A binder for this site faces a mixed chemical problem. The target, a TetR-family transcriptional regulator from Actinomycetes, offers a stretch rich in proline and other nonpolar residues next to a more polar, partly charged one. A nanobody must cover the first while making up for the water it displaces from the second.

Target sequence: MSGPGEPARPAGSGARGRGPGRRPGPTETREKILAAARDLFAEKGYDGASLRAIARAAEVDPALVHHFFGNKEGVFVEAMRFPVDPSVLLPRIMSFPPDRLGEGLVRTFLQVWGDEDRRAPMLAMLRSAMTNEQAASLLREFVTSALFGRASQATEAPPLGIQAAAGQMIGLMILRYVLRIEPLASASEDELIELVAPTLQRYLTS

Starting nanobody: QVQLQESGGGLVQAGGSLRLSCAASGNIPIGGPLGWYRQAPGKEREFVAAILRNGETLYADSVKGRFTISRDNAKNTVYLQMNSLKPEDTAVYYCASYSTAYWGQGTQVTVSS

A model of the two together, with the target as the first chain:
Amino acid sequence: MSGPGEPARPAGSGARGRGPGRRPGPTETREKILAAARDLFAEKGYDGASLRAIARAAEVDPALVHHFFGNKEGVFVEAMRFPVDPSVLLPRIMSFPPDRLGEGLVRTFLQVWGDEDRRAPMLAMLRSAMTNEQAASLLREFVTSALFGRASQATEAPPLGIQAAAGQMIGLMILRYVLRIEPLASASEDELIELVAPTLQRYLTS
Amino acid sequence: QVQLQESGGGLVQAGGSLRLSCAASGNIPIGGPLGWYRQAPGKEREFVAAILRNGETLYADSVKGRFTISRDNAKNTVYLQMNSLKPEDTAVYYCASYSTAYWGQGTQVTVSS
């Protein structure tokens, strides 16, 4: 039963919905806090960002940050999902044929890391993990369960192969986008795929 | 020896439906991740849908809401129910195993205006 289209929700009906001049809803406020947190983590690292600083940057009451996320650990974990959401990344990679999944990985990593809005939070998470053991533990748990566990369900690649593929790509992205070492920094997507995709394919199909 | 065998293709009018089957045998693990791809003449093979080991399903945007992938582990068979077919869906449809990288032979689907 595909219904006739559901009735359009009237703008400005008795229940407040989206419209000019209305106050932000909880979803908008939550996202505003996360955006501010990602920026602050990127600028100051995990240690340099406090709940009060995040609330100040988001222009909200600190109690509201505590309400949505509990503590700084909760904010950090939720901020991780923006740049590396498995529900977006996995379908993109799986859209490549099984014998070209390595190509899919290269293209996906380049797309994500080439986007400043995603790259900056990823670098902040990595930098925090290098200097703070609590941040490292949070990132490890996220990567292990949300990314590598999901990849295991999508394929029968050995866990070490998945980890080797991710490690190679993260290393290349750091050389390309952080250190900007030539010729890697200016290499075309096709050049990188031709060079790298076969090695990733071997890891994924062992 | 064929390890993935597609069937169910044919000629259908726009707006019609077809159900494709992919019977797996040999080295293809029961319940393993399988996908459907299609190739129109002169174009590259493109992703259509996949079903993962845990039963999660993935769809290309162009077919979401119209196509449904499903699995019968007792028959080691994956199905693609294609509804509301459009002429743009005309292609050879291939089944593929993510576990082994094997491909089936393909089945032709032709959607006439």
């Amino acid at each position: 039963m595909s219904g006739p289209g559901e009735p359009a929700r009237p703008a400005g009906s008795g229940a407040r919905g989206r419209g000019p001049g209305r106050r932000p809803g909880p979803t908008e406020t939550r996202e505003k806090i996360l955006a501010a947190a990602r920026d602050l983590f990127a600028e100051k690292g995990y240690d340099g960002a406090s709940l009060r600083a995040i609330a100040r940057a988001a222009e909200v009451d600190p109690a509201l940050v505590h309400h949505f996320f509990g503590n700084k650990e909760g904010v950090f974990v939720e901020a991780m999902r923006f740049p590396v959401d498995p529900s977006v990344l996995l379908p993109r990679i799986m859209s490549f044929p099984p014998d070209r999944l390595g190509e899919g990985l290269v293209r996906t990593f380049l797309q994500v890391w080439g986007d400043e809005d995603r790259r900056a939070p990823m670098l902040a998470m990595l930098r925090s993990a290098m200097t703070n053991e609590q941040a490292a533990s949070l990132l490890r748990e996220f990567v292990t369960s949300a990314l590598f566990g999901r990849a295991s369900q999508a394929t029968e690649a050995p866990p070490l192969g998945i980890q080797a593929a991710a490690g190679q790509m993260i290393g290349l992205m750091i050389l390309r986008y952080v250190l900007r070492i030539e010729p890697l920094a200016s290499a075309s997507e096709d050049e990188l795929i031709e060079l790298v995709a076969p090695t990733l394919q071997r890891y994924l199909t062992s | 020896q064929v390890q993935l065998q597609e069937s169910g293709g044919g000629l259908v009018q726009a707006g019609g439906s077809l159900r494709l089957s992919c019977a797996a045998s040999g080295n293809i693990p029961i319940g393993g991740p399988l996908g459907w791809y299609r190739q129109a003449p002169g174009k590259e093979r493109e992703f259509v849908a996949a079903i993962l080991r845990n039963g999660e399903t993935l769809y290309a945007d162009s077919v979401k809401g119209r196509f449904t992938i499903s699995r019968d582990n007792a028959k080691n068979t994956v199905y693609l129910q294609m509804n509301s077919l459009k002429p743009e869906d005309t292609a050879v449809y291939y089944c593929a195993s993510y576990s082994t990288a094997y491909w089936g032979q393909g089945t032709q689907v032709t959607v006439s205006s």

Numbering runs sequentially along each chain, without an antibody scheme. Nothing here is measured: every structure and outcome comes from a computed prediction.

At the start, the binder's framework residues Tyr37, Phe47 and Trp103, together with Tyr98 of CDR3, cover the target from Met94 to Pro98. CDR1 and CDR2 reach the target's Arg150 to Glu156. Each variant is compared with the parent, the best design so far.

## Variant 1: CDR1 and CDR2

Gly32Ser with Asn54Asp leaves the ranking essentially unchanged, so the parent stays. Binder position 32 only grazes the target's Glu156 either way. Asp54 lies more loosely against the target's Gln153 than asparagine does, and the binder's Arg53 loses its backbone hydrogen bond to that glutamine, at no evident net cost.

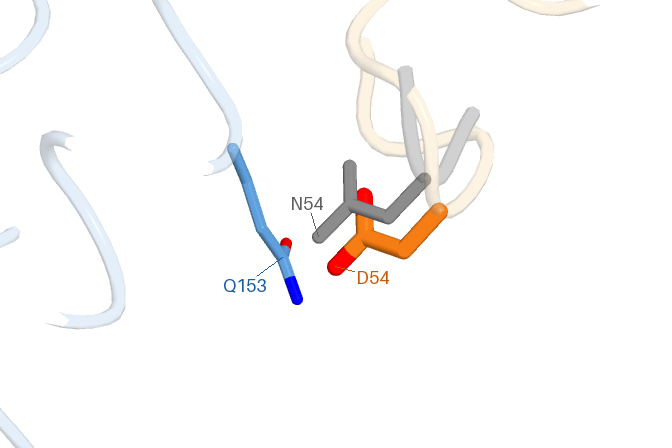
Asn54Asp beside Gln153, with the old side chain gray, the new one orange and target residues blue. Dashes in these pictures mark polar contacts in a single prediction; only those that persist from model to model count as bonds in the text.

## Variant 2: position 56

Glu56Tyr is computed to be unfavorable and is dropped. This CDR2 glutamate forms a salt bridge with the target's Arg150, whereas tyrosine touches Pro4, near the target's N-terminus. A neutral ring probably cannot make up for the lost charge pair.

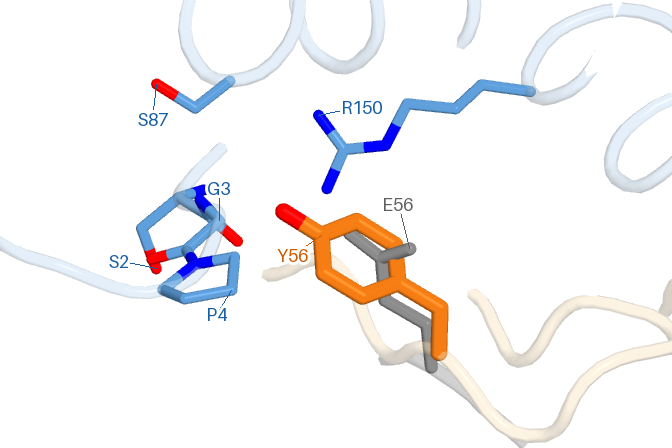
Glu56Tyr with the target's Arg150, Pro4 and nearby residues.

## Variant 3: all three loops

With Pro33Leu, Arg53His and Ala101His, the modelled interface deteriorates sharply, and the parent is kept. In the parent, Pro33 rests against the target's Ala154 and Glu156, Arg53 hydrogen-bonds to its Ser152 and Gln153, and Ala101 meets its Asp99. The variant cannot be placed reliably, and no single mutation can be blamed.

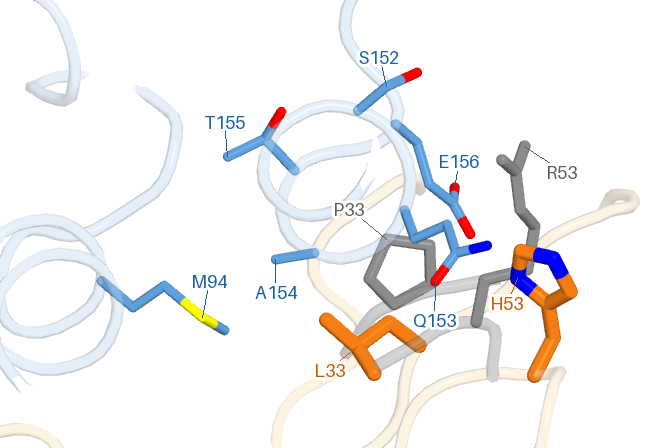
Pro33Leu and Arg53His with target Met94 and Ser152 to Glu156.

## Variant 4: position 58

Leu58Phe ranks better and becomes the parent. In CDR2, leucine touches the target's Pro91 and Met94, while phenylalanine lies across Leu90 and Pro91. A broad, flat ring plausibly covers this nonpolar helical surface more fully. Nearby, the hydrogen bond to the target's Gln153 passes from the backbone of the binder's Arg53 to Asn54.

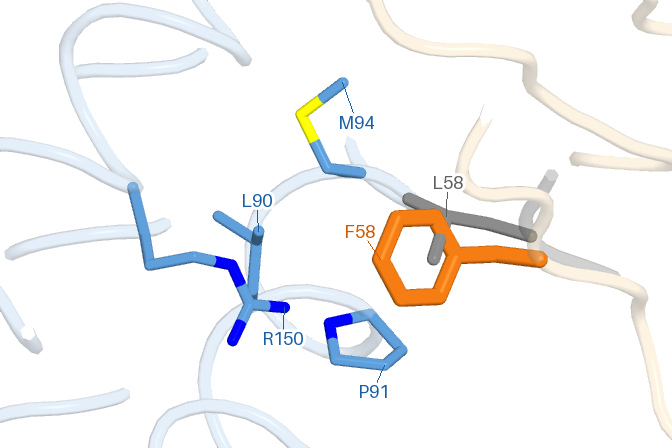
Leu58Phe with target Leu90, Pro91, Met94 and Arg150.

## Variant 5: position 52

Leu52Lys comes out far behind in the prediction and is discarded. The CDR2 leucine sits against the target's Ala154, and with lysine no dependable complex emerges. A likely reason is that a charged amine would have to shed water in a nonpolar spot with no partner to compensate.

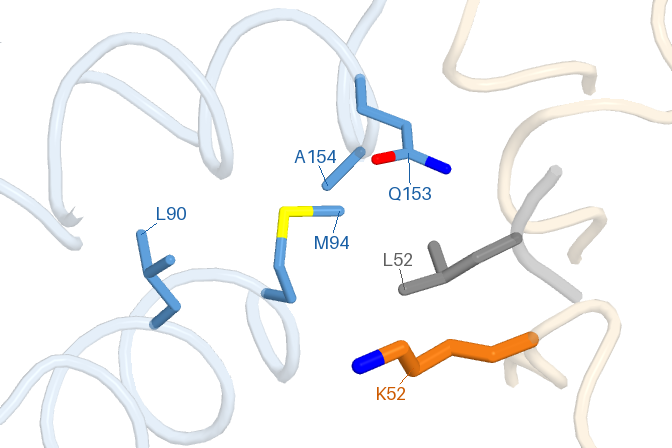
Leu52Lys with target Leu90, Met94, Gln153 and Ala154.

## Variant 6: position 54

Asn54Asp alone makes no appreciable difference to the prediction, and the parent stands. Asparagine touches and hydrogen-bonds to the target's Gln153, which aspartate only brushes. A hydrogen bond seen in a model need not be worth much, perhaps because water can serve equally well.

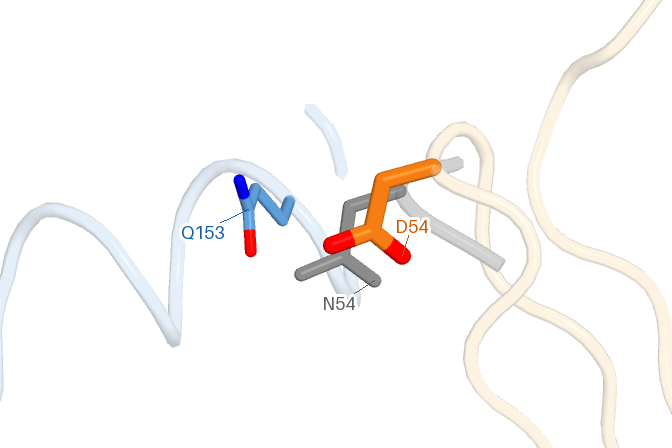
Asn54Asp next to the target's Gln153.

## Variant 7: CDR1 and CDR3

The combination of Gly32Phe, Tyr98Leu and Ala101Tyr ranks far worse and is set aside. The parent's Tyr98 hydrogen-bonds to the backbone of target Met94 and nestles among that residue, Pro98 and Leu101. Leucine has no hydroxyl for that bond, while the other mutations put large rings near the target's Glu156 and Asp99. Any of these could explain why the predicted pose becomes uncertain.

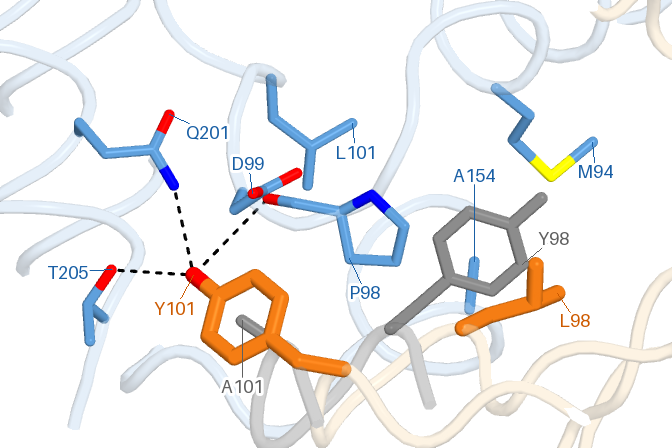
Tyr98Leu and Ala101Tyr with target residues including Met94, Pro98, Asp99 and Leu101.

## Variant 8: positions 58 and 99

Phe58Tyr with Ser99Ala improves the modelled interface, and both carry forward. Tyr58 keeps the target's Leu90 and Pro91, adds Met94 and hydrogen-bonds to Arg150. In CDR3, Ala99 stays against the target's Glu156 and gains a backbone-to-backbone hydrogen bond with Ser206. The binder's Pro29 also comes to touch that glutamate. Since both mutations add contacts, the credit cannot be divided.

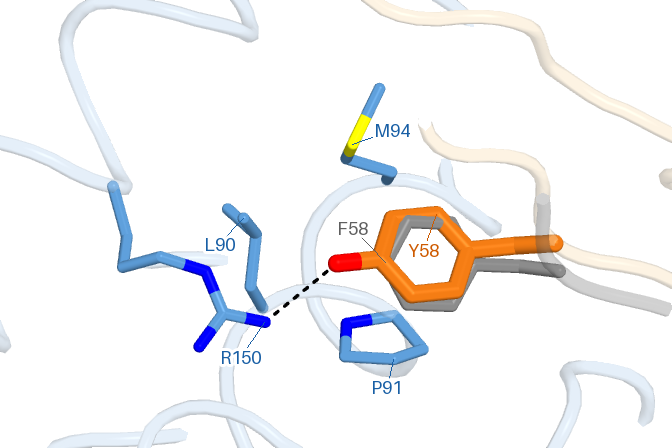
Phe58Tyr with target Leu90, Pro91, Met94 and Arg150.

## Variant 9: position 32

Gly32Ser on its own ranks level with the parent and is not retained. Where glycine skims the target's Glu156, serine now hydrogen-bonds to it. The new bond may simply repay the cost of taking water away from the two groups.

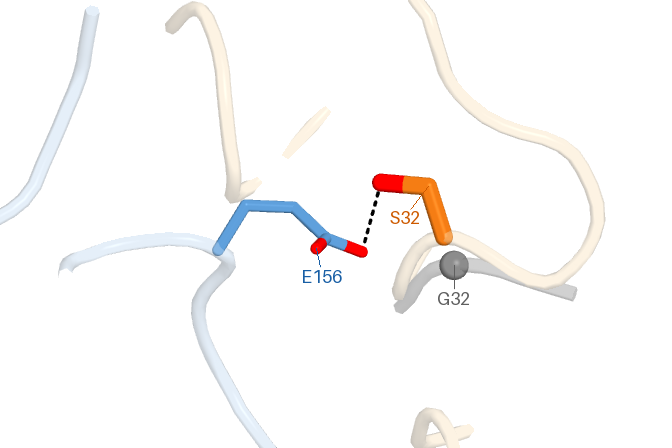
Gly32Ser beside the target's Glu156.

## Variant 10: positions 29, 58 and 100

Pro29Ser, Tyr58Phe and Thr100Lys together come out ahead in the prediction, giving a new parent. Ser29 in CDR1 has less contact with the target's Glu156 than proline. Phe58 gives up the bond to the target's Arg150 but keeps Leu90, Pro91 and Met94, so the hydroxyl appears dispensable. In CDR3, Thr100 hardly reaches the target's Thr205, whereas the longer lysine lies against Ser206. That contact may help, but it is not tested alone.

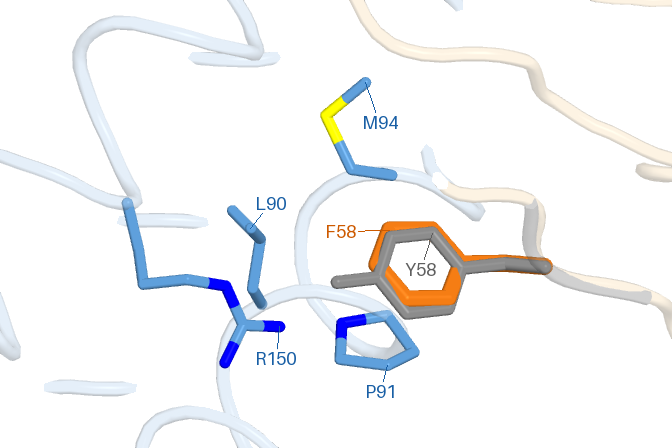
Tyr58Phe with target Leu90, Pro91, Met94 and Arg150.

## Variant 11: positions 29, 58 and 99

Ser29Pro, Phe58Ile and Ala99Met yield a design predicted to bind much more weakly, so the parent remains. Pro29 makes no lasting contact, Ile58 misses the target's Leu90, and Met99 lacks the backbone bond to its Ser206. The binder's Lys100 and Ala101 also leave the target's C-terminal end. Both poorer nonpolar coverage and a displaced CDR3 could contribute.

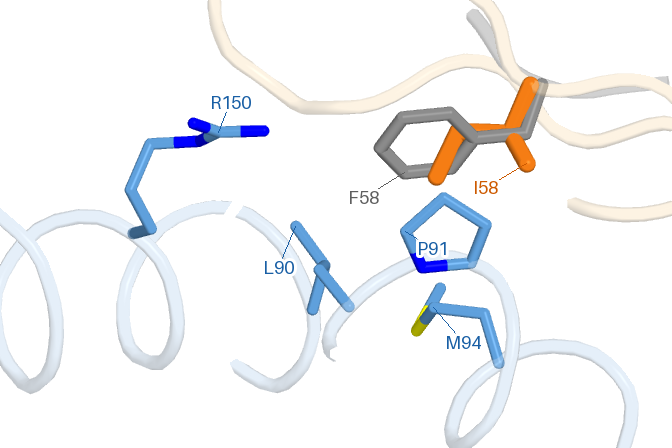
Phe58Ile with target Leu90, Pro91, Met94 and Arg150.

## Variant 12: positions 32, 99 and 100

Gly32Ser, Ala99Ser and Lys100Ser rank worse as a set and are not kept. Ser32 remains marginal. Ser99 gains hydrogen bonds to the target's Glu156, and the binder's Arg53 forms a salt bridge there, but positions 99 and 100 both release the target's Ser206. Extra bonds to the glutamate apparently fail to offset the losses.

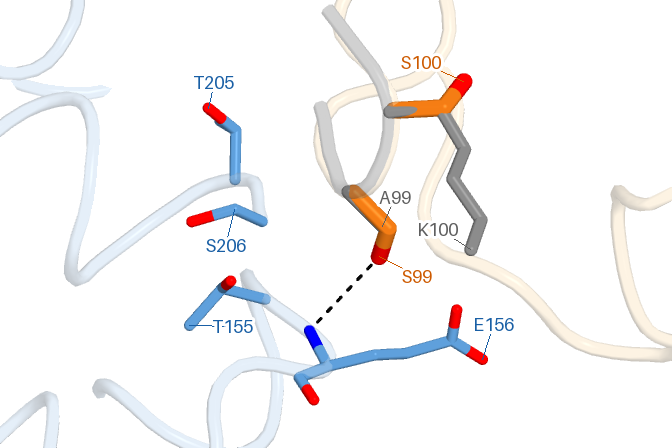
Ala99Ser and Lys100Ser with target Thr155, Glu156, Thr205 and Ser206.

## Variant 13: position 99

Ala99Tyr is computed to be strongly unfavorable and is dropped. The ring reaches the target's Glu156 and Ala157, but the backbone bond to Ser206 disappears. In CDR2, Leu52, Arg53 and Asn54 all lose interactions with the target's Gln153. This suggests that bulk at position 99 shifts the fit well beyond its own loop.

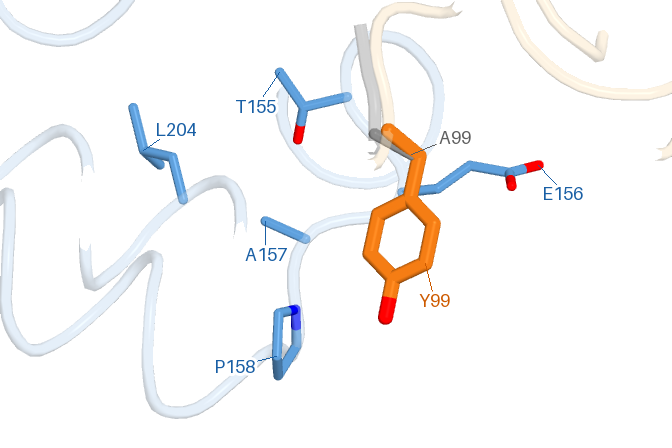
Ala99Tyr with target Thr155 to Pro158 and Leu204.

## Variant 14: position 97

Under Ser97Glu the modelled interface deteriorates, and the parent is unchanged. Either side chain at this CDR3 position scarcely meets the target's Pro98, so direct contacts do not explain the result. The effect may be indirect, since the backbone bond from the binder's Arg53 slips from target Gln153 to Ala154.

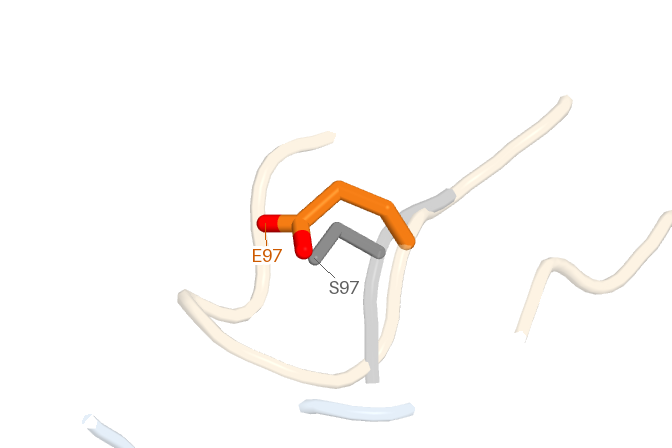
Ser97Glu, with no target residue near enough to be drawn.

## Variant 15: positions 32, 53 and 99

Gly32Tyr, Arg53Tyr and Ala99Gly fall far behind in the prediction and are discarded. The parent's Arg53 bonds to the backbone of target Ser152 and Gln153, and its Ala99 to that of Ser206. The variant has no trustworthy placement. Crowding by the rings or a more flexible CDR3 might be responsible.

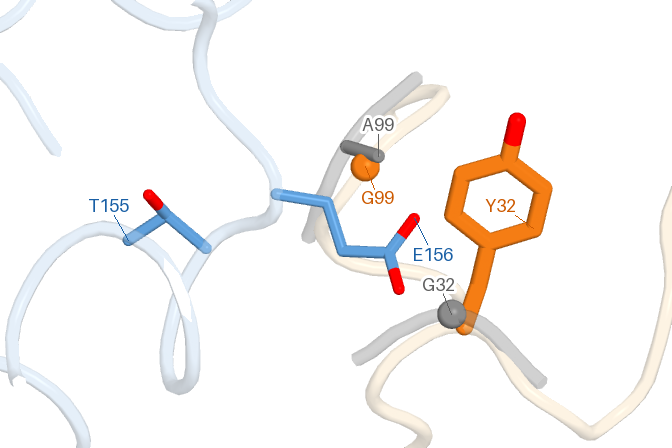
Ala99Gly and Gly32Tyr with target Thr155 and Glu156.

## Variant 16: positions 53, 54 and 99

Arg53Leu, Asn54Tyr and Ala99Pro together rank much worse, leaving the parent in place. Leu53 and Tyr54 lose the parent's hydrogen bonds to target Ser152 and Gln153. Pro99 touches the target from Thr155 to Ala157 but loses the bond to Ser206, and proline has no backbone NH to donate. Nonpolar contact seems a poor substitute here, though the mutations are not separated.

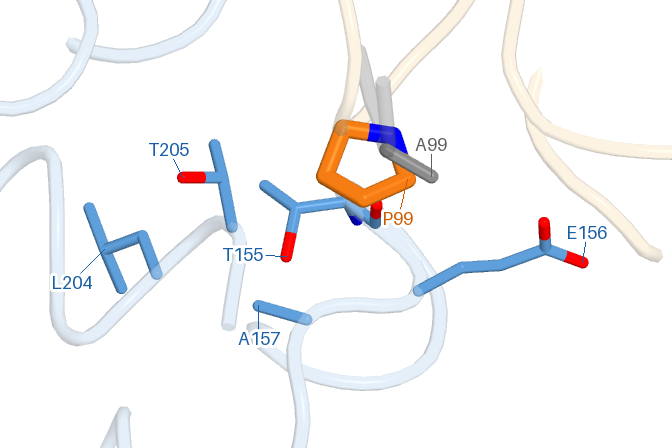
Ala99Pro with target Thr155 to Ala157, Leu204 and Thr205.

## Variant 17: position 58

Phe58Ala is predicted to bind far more weakly and is not adopted. Alanine retains the target's Pro91 but cannot reach Leu90 or Met94, and CDR3 also lets go of the target's Thr205 and Ser206. This single mutation suggests that the ring both covers nonpolar surface and steadies the whole binder.

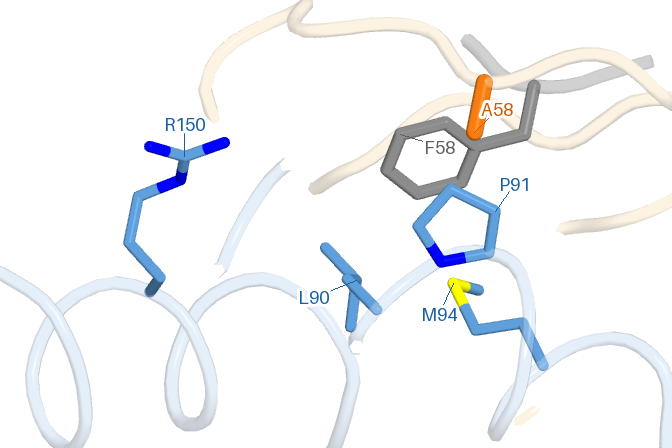
Phe58Ala with target Leu90, Pro91, Met94 and Arg150.

## Variant 18: positions 54, 99 and 100

With Asn54Asp, Ala99Ser and Lys100Ser, the modelled interface deteriorates greatly, and the parent is kept. Both serines lose the target's Ser206, while the binder's Asp54 and Arg53 lose their hold on Gln153. Asn54Asp is neutral in earlier parents, so it may be less tolerable once CDR3 also loosens.

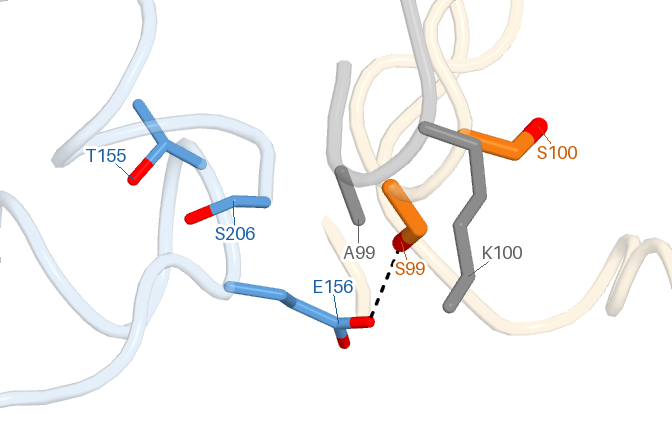
Ala99Ser and Lys100Ser with target Thr155, Glu156 and Ser206.

## What this target wants

The best design is variant 10, which carries Pro29Ser, Leu58Phe, Ser99Ala and Thr100Lys relative to the start. It ranks far better than the starting nanobody, and its interface is predicted with confidence.

Final nanobody: QVQLQESGGGLVQAGGSLRLSCAASGNISIGGPLGWYRQAPGKEREFVAAILRNGETFYADSVKGRFTISRDNAKNTVYLQMNSLKPEDTAVYYCASYAKAYWGQGTQVTVSS

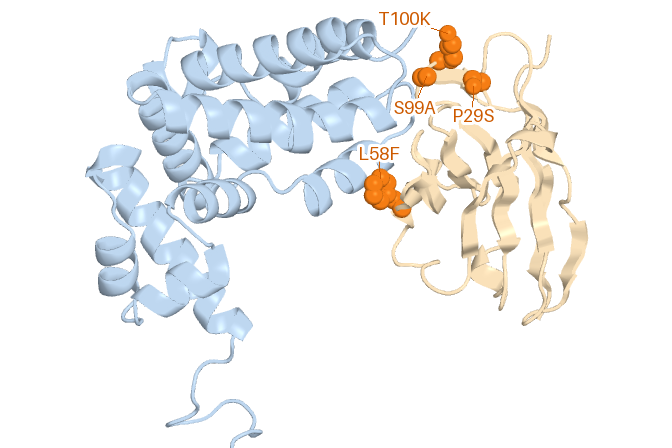
The final complex, with the target pale blue, the binder pale orange and side chains that differ from the start as orange spheres.

On the nonpolar side, the predictions favor an aromatic ring at binder position 58, spanning the target's Leu90, Pro91 and Met94, and leucine over lysine at position 52. The binder's Tyr37, Phe47, Tyr98 and Trp103 cover the target's Met94 to Pro98, with the tyrosines hydrogen-bonding to its backbone, although none is tested alone.

On the polar side, they favor the binder's Glu56 paired with the target's Arg150. The best design also keeps Arg53 against the backbone of target Ser152 and Gln153, and a small Ala99 followed by Lys100 beside target Ser206. Support for Arg53 and Lys100 comes only from combined mutations.

The predictions disfavor charge at binder positions 52 and 97, where lysine and glutamate are tried, along with a small side chain at 58 and bulk at 99. Extra hydrogen bonds to the target's Glu156 bring no evident computed gain, so the better prospect is to cover the nonpolar helix while preserving the backbone pairing nearby.